Interviewer: The starting design is a nanobody against an antitoxin Xre-like helix-turn-helix domain-containing protein.

Target: MNTSSEQTLNNKTILAKAFFNASEQLNLSQTQLAVILGISEPAINKLRSECQIDPLSQQGERALSVIRLFKSLYDLSGGDRDWIQQFLKTKNQVTRGIPLKQIETAHGLVTVLQFVESSIQR

Nanobody: QWQLVESGGGLVQAGGSLRLSCTASGFTFRDDLMGWYRQTAGNEREWVAFIFPEGQIMYADSVKGRFTISRDNAKNTVYLQMNSLKPEDTAVYYCATLGSRRKTPDSWGQGTPVTVSS

The predicted pose of the binder on its target:
Amino acid sequence: MNTSSEQTLNNKTILAKAFFNASEQLNLSQTQLAVILGISEPAINKLRSECQIDPLSQQGERALSVIRLFKSLYDLSGGDRDWIQQFLKTKNQVTRGIPLKQIETAHGLVTVLQFVESSIQR
Amino acid sequence: QWQLVESGGGLVQAGGSLRLSCTASGFTFRDDLMGWYRQTAGNEREWVAFIFPEGQIMYADSVKGRFTISRDNAKNTVYLQMNSLKPEDTAVYYCATLGSRRKTPDSWGQGTPVTVSS
Repeated sequence: MNTSSEQTLNNKTILAKAFFNASEQLNLSQTQLAVILGISEPAINKLRSECQIDPLSQQGERALSVIRLFKSLYDLSGGDRDWIQQFLKTKNQVTRGIPLKQIETAHGLVTVLQFVESSIQR
Repeated sequence: QWQLVESGGGLVQAGGSLRLSCTASGFTFRDDLMGWYRQTAGNEREWVAFIFPEGQIMYADSVKGRFTISRDNAKNTVYLQMNSLKPEDTAVYYCATLGSRRKTPDSWGQGTPVTVSS
């Protein structure tokens, strides 16, 4: 049986791995990751090397949203990366902006995520 | 039971136009994400255009500005207007539904062949 501390460390590592994988699949830049998580670019490098993001933190909440966004886009596209990129860079009439730009703010990330998730669950 | 039926394909000279149709029967697709794919011999199917139930539309770069997707929910039909056709547009075109049919599998139509001669 894992201790509470050991399970917490495992969860932080799981979140970090999922976040950086999703970020790479979405083709997000280092600058965008910093803005999305609300931290500096050097801090992004530190998170990457330590491979830990606290799920209970603000960074963790935002990281989870990015992971959800990627998984939803993957489901809609059947895993087609060109499709995902076209979605992100195309002005969206419903979200009223370009998703790739909108996800740089907390509000915009929620707005884009809600649009994509509603398209799956209908 | 339900099905998708594509039509409108044919032989056309480069620079010409065709309008493809995809009609659903046995279900109402107004809440579905609808799309067109195409497949050339020996290659995987590639997406061409998608229309979301909320009205958002997407095109592959290779067809942007030449193709237009639309839907008529009253007729349970989605259209692909293909203008300024090029020989590289030659393919079998398929209609598909995704999204709100998460309780049912993705489905493909039978396909409608399009040949663009030079």

How does it sit?

Designer: All structures and binding effects here are computed rather than measured, and numbering is sequential along each chain, not an antibody scheme. CDR2 makes most of the contact. Its F50, F52 and M58 gather around target W83, with F52 also reaching target F87, F115 and S119. Binder E54 and Q56 add hydrogen bonds, while framework W47 lies against target W83 and Q86.

Interviewer: Call the best design so far the parent. Where does Q56N/S100A land relative to it?

Designer: Far below it in the predictions, with no reliable pose. The parent's Q56 hydrogen-bonds to the backbone of target loop residues K91 and Q93, while S100 in CDR3 only grazes target I120. Asparagine may be too short to reach that backbone, though neither substitution is isolated.

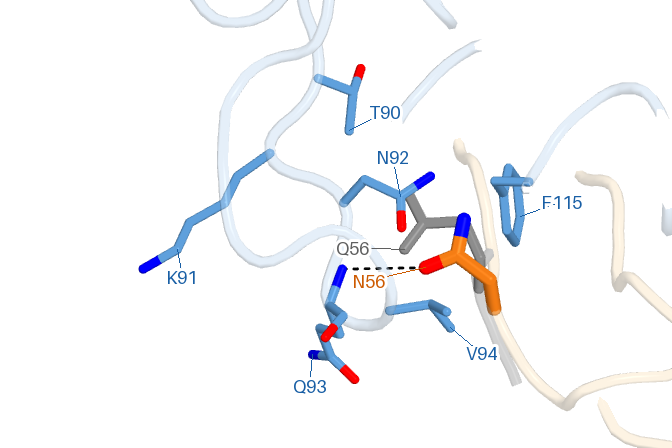
Q56N near target K91, N92 and Q93, with the old side chain gray, the new one orange and target residues blue. Dashes in these pictures mark polar contacts in a single prediction; the discussion ignores those that don't recur across predictions.

Interviewer: Does Q56Y/S100E bring stronger binding?

Designer: No, predicted binding weakens sharply, and the placement is uncertain. Tyrosine is bulkier than glutamine and lacks its amide, although the added charge at binder position 100 could also matter.

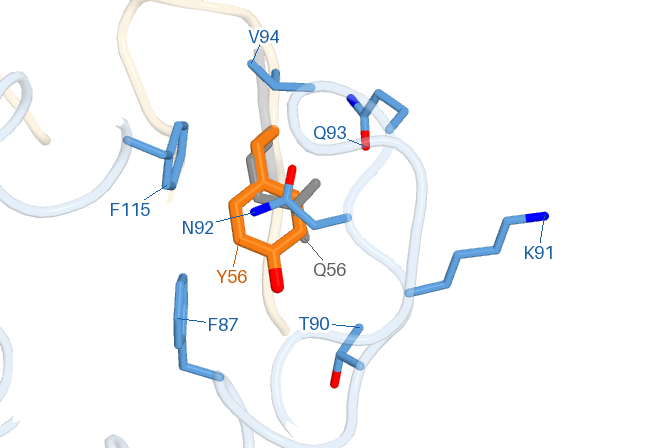
Q56Y beside target K91, N92, Q93 and F115.

Interviewer: Should M58S/S100E be considered a downgrade?

Designer: Yes, a large predicted downgrade, without a dependable pose. Binder M58 rests on target W83, Q86 and F87, a largely aromatic patch that small, polar serine would probably cover poorly.

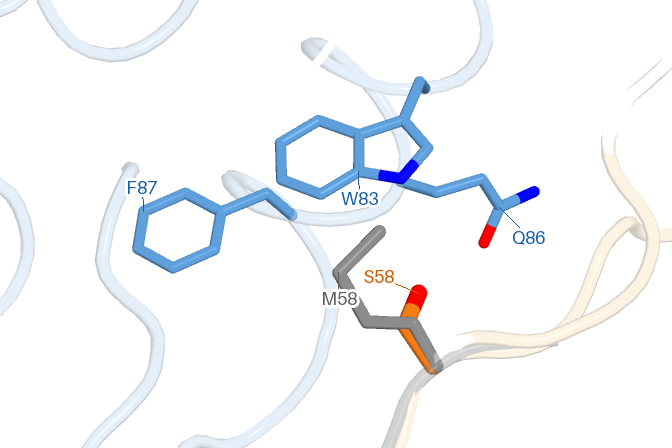
M58S laid onto the parent's pose, near target W83, Q86 and F87.

Interviewer: Would M58I strengthen the grip?

Designer: Yes, it strengthens modelled binding and becomes the parent. Isoleucine keeps target W83 and F87 but leaves Q86, and binder E54 loses its hydrogen bond to target S119. The contacts alone don't explain the gain; perhaps a less flexible hydrophobic side chain suits those rings.

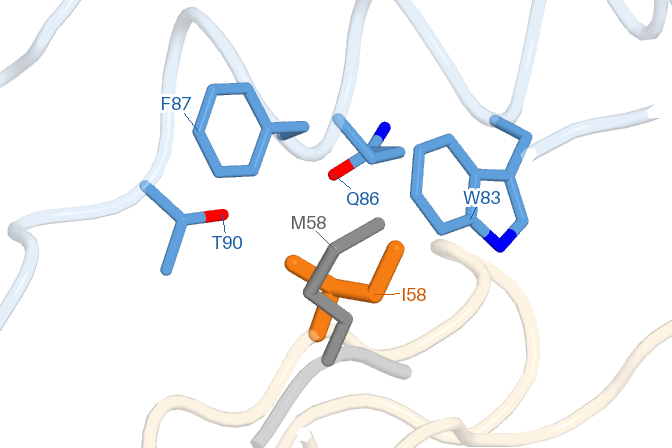
M58I with target W83, Q86, F87 and T90.

Interviewer: Does F52Q/G99S damage the interface?

Designer: Yes, binding is expected to suffer badly, and no convincing pose emerges. Binder F52 meets three target aromatics, W83, F87 and F115, where polar glutamine seems a poor substitute. G99 in CDR3 only brushes the target, but may contribute.

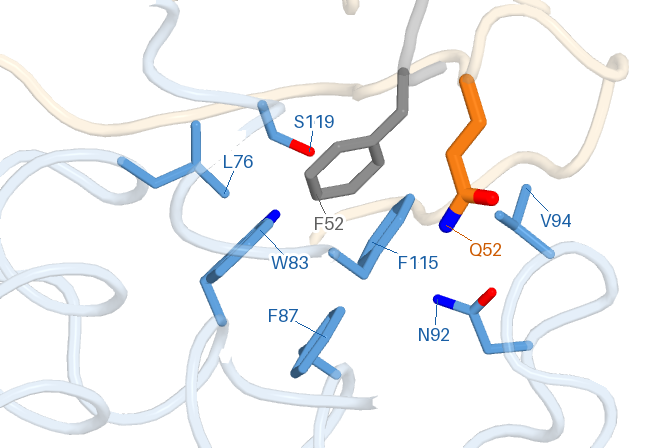
F52Q among target W83, F87, F115 and S119.

Interviewer: Where does F52I/E54K land?

Designer: Far below the parent, as computed, with its position unresolved. It removes the F52 ring and reverses the charge of E54, which hydrogen-bonds to target S118 and leans on F115. Either could be costly.

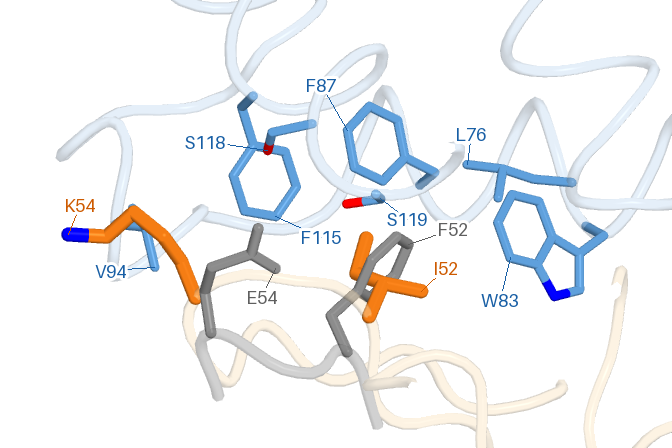
F52I/E54K laid onto the parent's pose, near target W83, F115 and S118.

Interviewer: Does D31R/F52R bind more strongly?

Designer: No, predicted binding is much weaker, with no trustworthy pose. D31 in CDR1 hardly meets target Q121, so the likelier problem is putting charged arginine into the hydrophobic site F52 occupies.

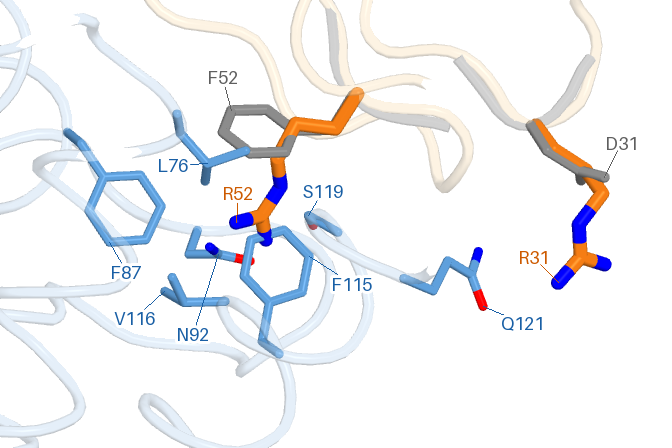
D31R/F52R laid onto the parent's pose, near target F87, F115 and Q121.

Interviewer: Is D31Q/Y59L a downgrade?

Designer: Yes, a predicted downgrade. Binder residue 31 trades a glancing contact with target Q121 for one with R122, and CDR2 residue 59 still skims target Q86. The pose shifts, but these faint contacts don't explain the loss.

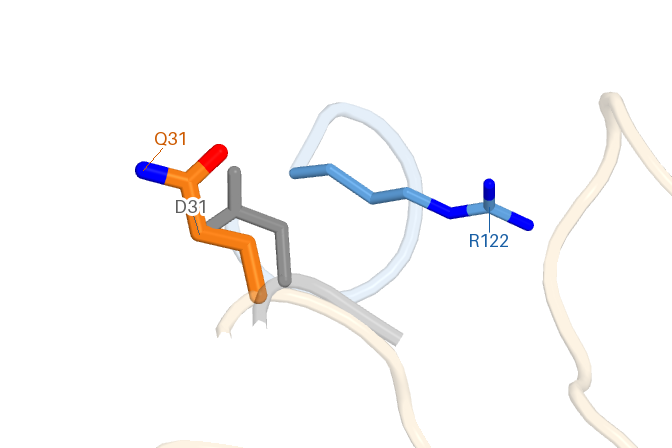
D31Q beside target R122.

Interviewer: Would I58F/Y59T tighten the grip?

Designer: No, the modelled grip weakens greatly, leaving no settled pose. Phenylalanine may be too bulky where isoleucine fits against target W83 and F87, though losing the binder's tyrosine could share the blame.

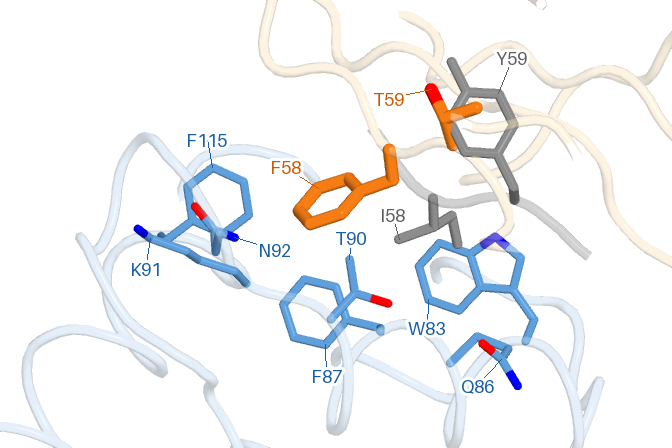
I58F/Y59T near target W83, Q86, F87 and T90.

Interviewer: Does D31G/F50W harm the interface?

Designer: No, predicted binding roughly holds, and the parent stays. The larger W50 keeps target W83 and adds L76, while G31 grazes target R122 instead of Q121. Binder D61 loses its hydrogen bond to target Q86, so gains and losses may cancel.

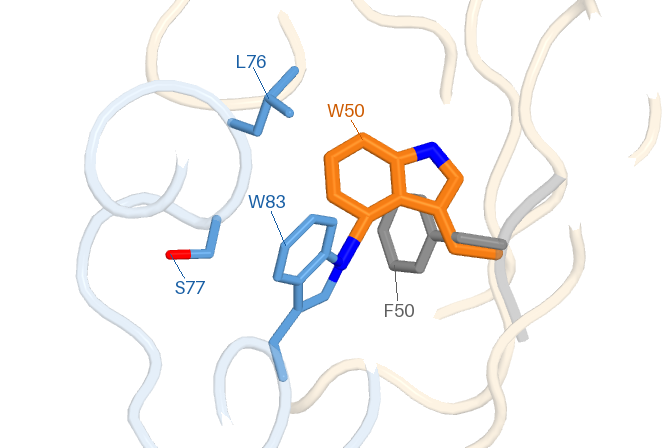
F50W with target L76, S77 and W83.

Interviewer: How does F52L/G99D compare with the parent?

Designer: Far below it in the predictions, without a credible placement. Leucine is hydrophobic but lacks the flat face F52 offers the target's aromatics. Aspartate also brings charge near target L76 and I120, so the cause is ambiguous.

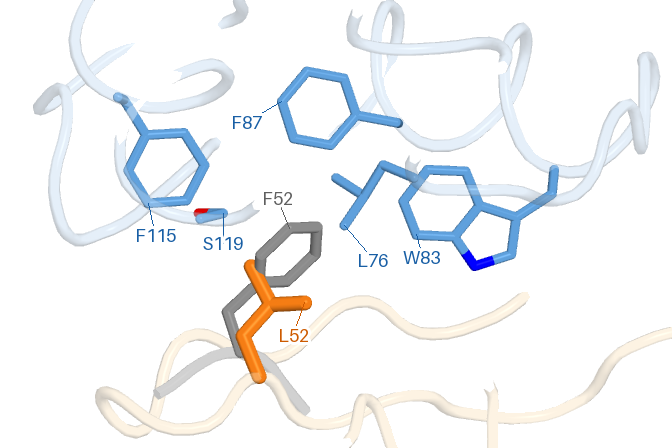
F52L among target L76, W83, F87 and F115.

Interviewer: Does L33V/Y59W bring stronger binding?

Designer: Yes, stronger binding is predicted, and this candidate becomes the parent. V33 in CDR1 still meets target L76, and W59 still only brushes target Q86. Elsewhere, binder L98 gains target L76 and W83, and binder D31 gains target R122. The smaller valine may let CDR3 settle closer, but neither substitution can take sole credit.

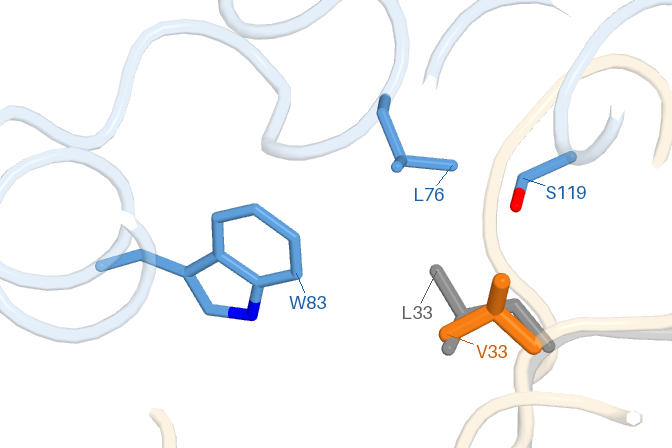
L33V near target L76, W83 and S119.

Interviewer: Should V33A/G99T count as a downgrade?

Designer: No, it is a predicted upgrade and is carried forward. V33 rests on target L76 and G99 grazes it, yet neither replacement keeps a steady contact. Instead, binder P53 meets target S119, E54 regains its hydrogen bond there, and I58 reaches target T90. Binder D31, F52 and L98 let go of target R122, L76 and W83, respectively. The benefit appears indirect.

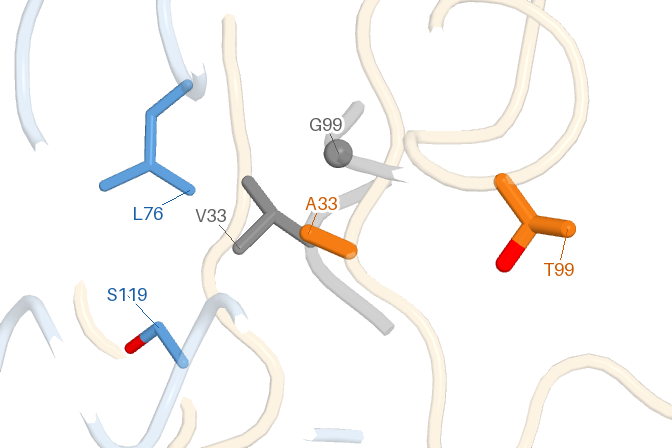
V33A/G99T with target L76 and S119.

Interviewer: Would Q56H strengthen the hold?

Designer: No, the computed hold is far weaker. Glutamine bonds to the target backbone and lies against N92 and F115, whereas histidine makes no lasting contact. Binder E54 also loses both hydrogen bonds, and P53 leaves target S119. Since this substitution comes alone, it suggests that Q56 anchors the surrounding loop.

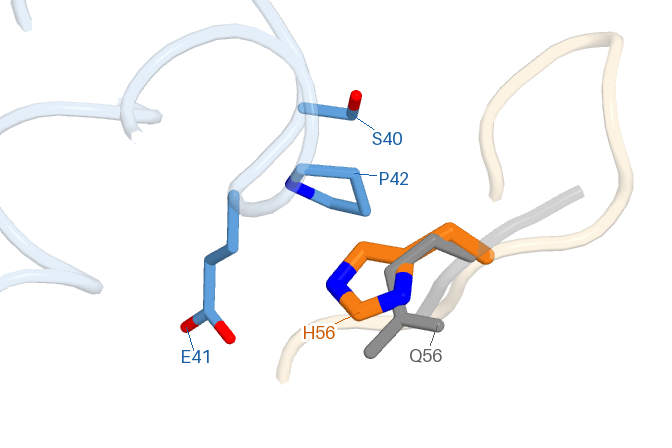
Q56H with the parent laid onto the new pose, near target S40, E41 and P42.

Interviewer: Does Q56H/I58Q damage the interface?

Designer: Yes, binding is expected to suffer severely, and the pose is unreliable. Q56H is already costly alone, so this says little about placing polar glutamine where I58 meets target W83, F87 and T90.

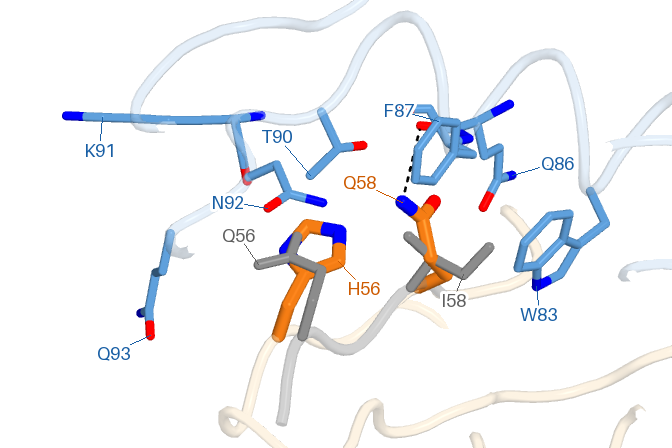
Q56H/I58Q near target W83, F87, T90 and N92.

Interviewer: Where does E54K/L98D land?

Designer: Far below the parent, as modelled, with no clear placement. Lysine cannot accept hydrogen bonds from target S118 and S119 as glutamate can, and aspartate puts charge where L98 meets hydrophobic target L76. Both are plausible causes.

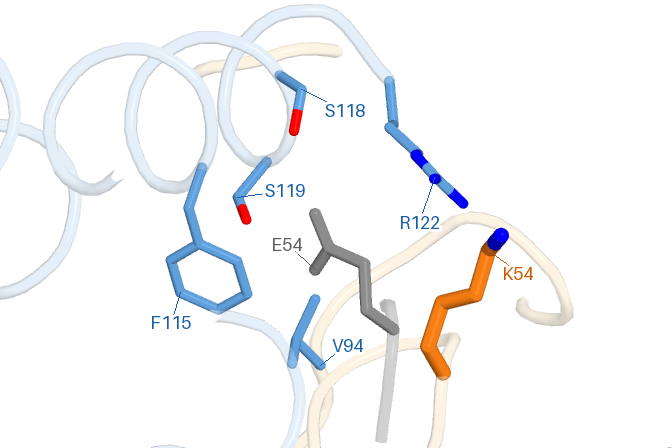
E54K laid onto the parent's pose, near target F115, S118, S119 and R122.

Interviewer: Does F52P/Q56R give stronger binding?

Designer: No, predicted binding falls steeply, and no dependable pose remains. Proline removes the ring facing target W83, F87 and F115 and may distort CDR2, while arginine may be too long for glutamine's backbone bonds.

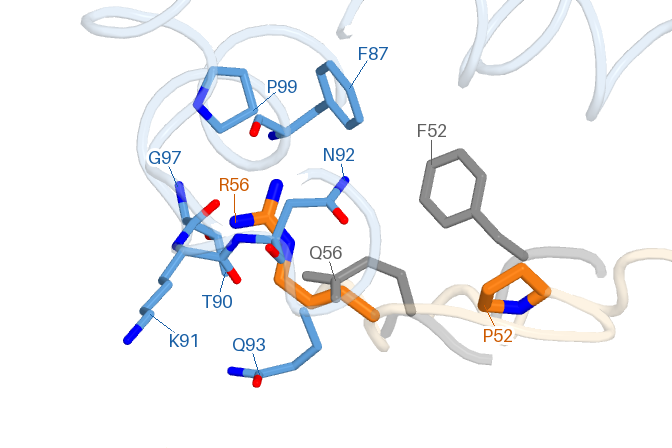
F52P/Q56R laid onto the parent's pose, near target F87, K91, N92 and Q93.

Interviewer: Which candidate ranks highest overall?

Designer: The one carrying L33A/M58I/Y59W/G99T relative to the start. It ranks far above the starting design, with a confidently predicted interface.

Its sequence: QWQLVESGGGLVQAGGSLRLSCTASGFTFRDDAMGWYRQTAGNEREWVAFIFPEGQIIWADSVKGRFTISRDNAKNTVYLQMNSLKPEDTAVYYCATLTSRRKTPDSWGQGTPVTVSS

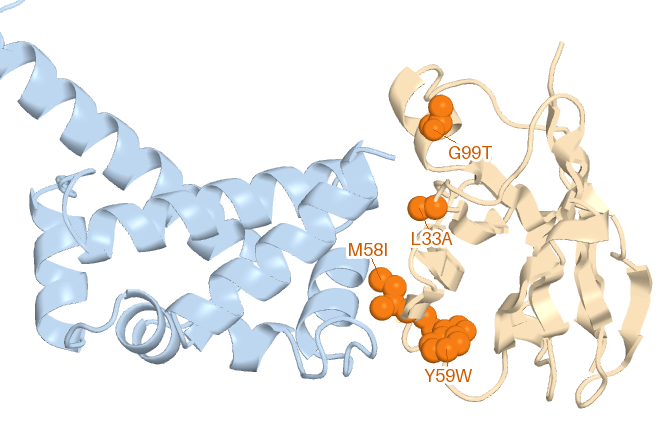
The whole final complex, with the target pale blue, the binder pale orange and side chains that differ from the start as orange spheres.

Interviewer: What does this target want from a binder?

Designer: The predictions favor a hydrophobic CDR2 core against target W83, F87 and F115: phenylalanine at binder position 52, isoleucine at 58 and an aromatic at 50, supported by framework W47. Around it, they favor Q56 for the backbone of target K91 and Q93, and E54 for target S118 and S119. In CDR3, L98 covers target L76, R101 hydrogen-bonds to that residue's backbone, and R102 forms a salt bridge with target D75.

A small residue at binder position 33 is favored alongside W59 and T99, though their separate contributions are unknown. The clearest thing to avoid is histidine at 56. Paired substitutions also argue, less directly, against other replacements of Q56, removing the F52 ring, polar or bulky residues at 58, positive charge at 54 and negative charge at 98.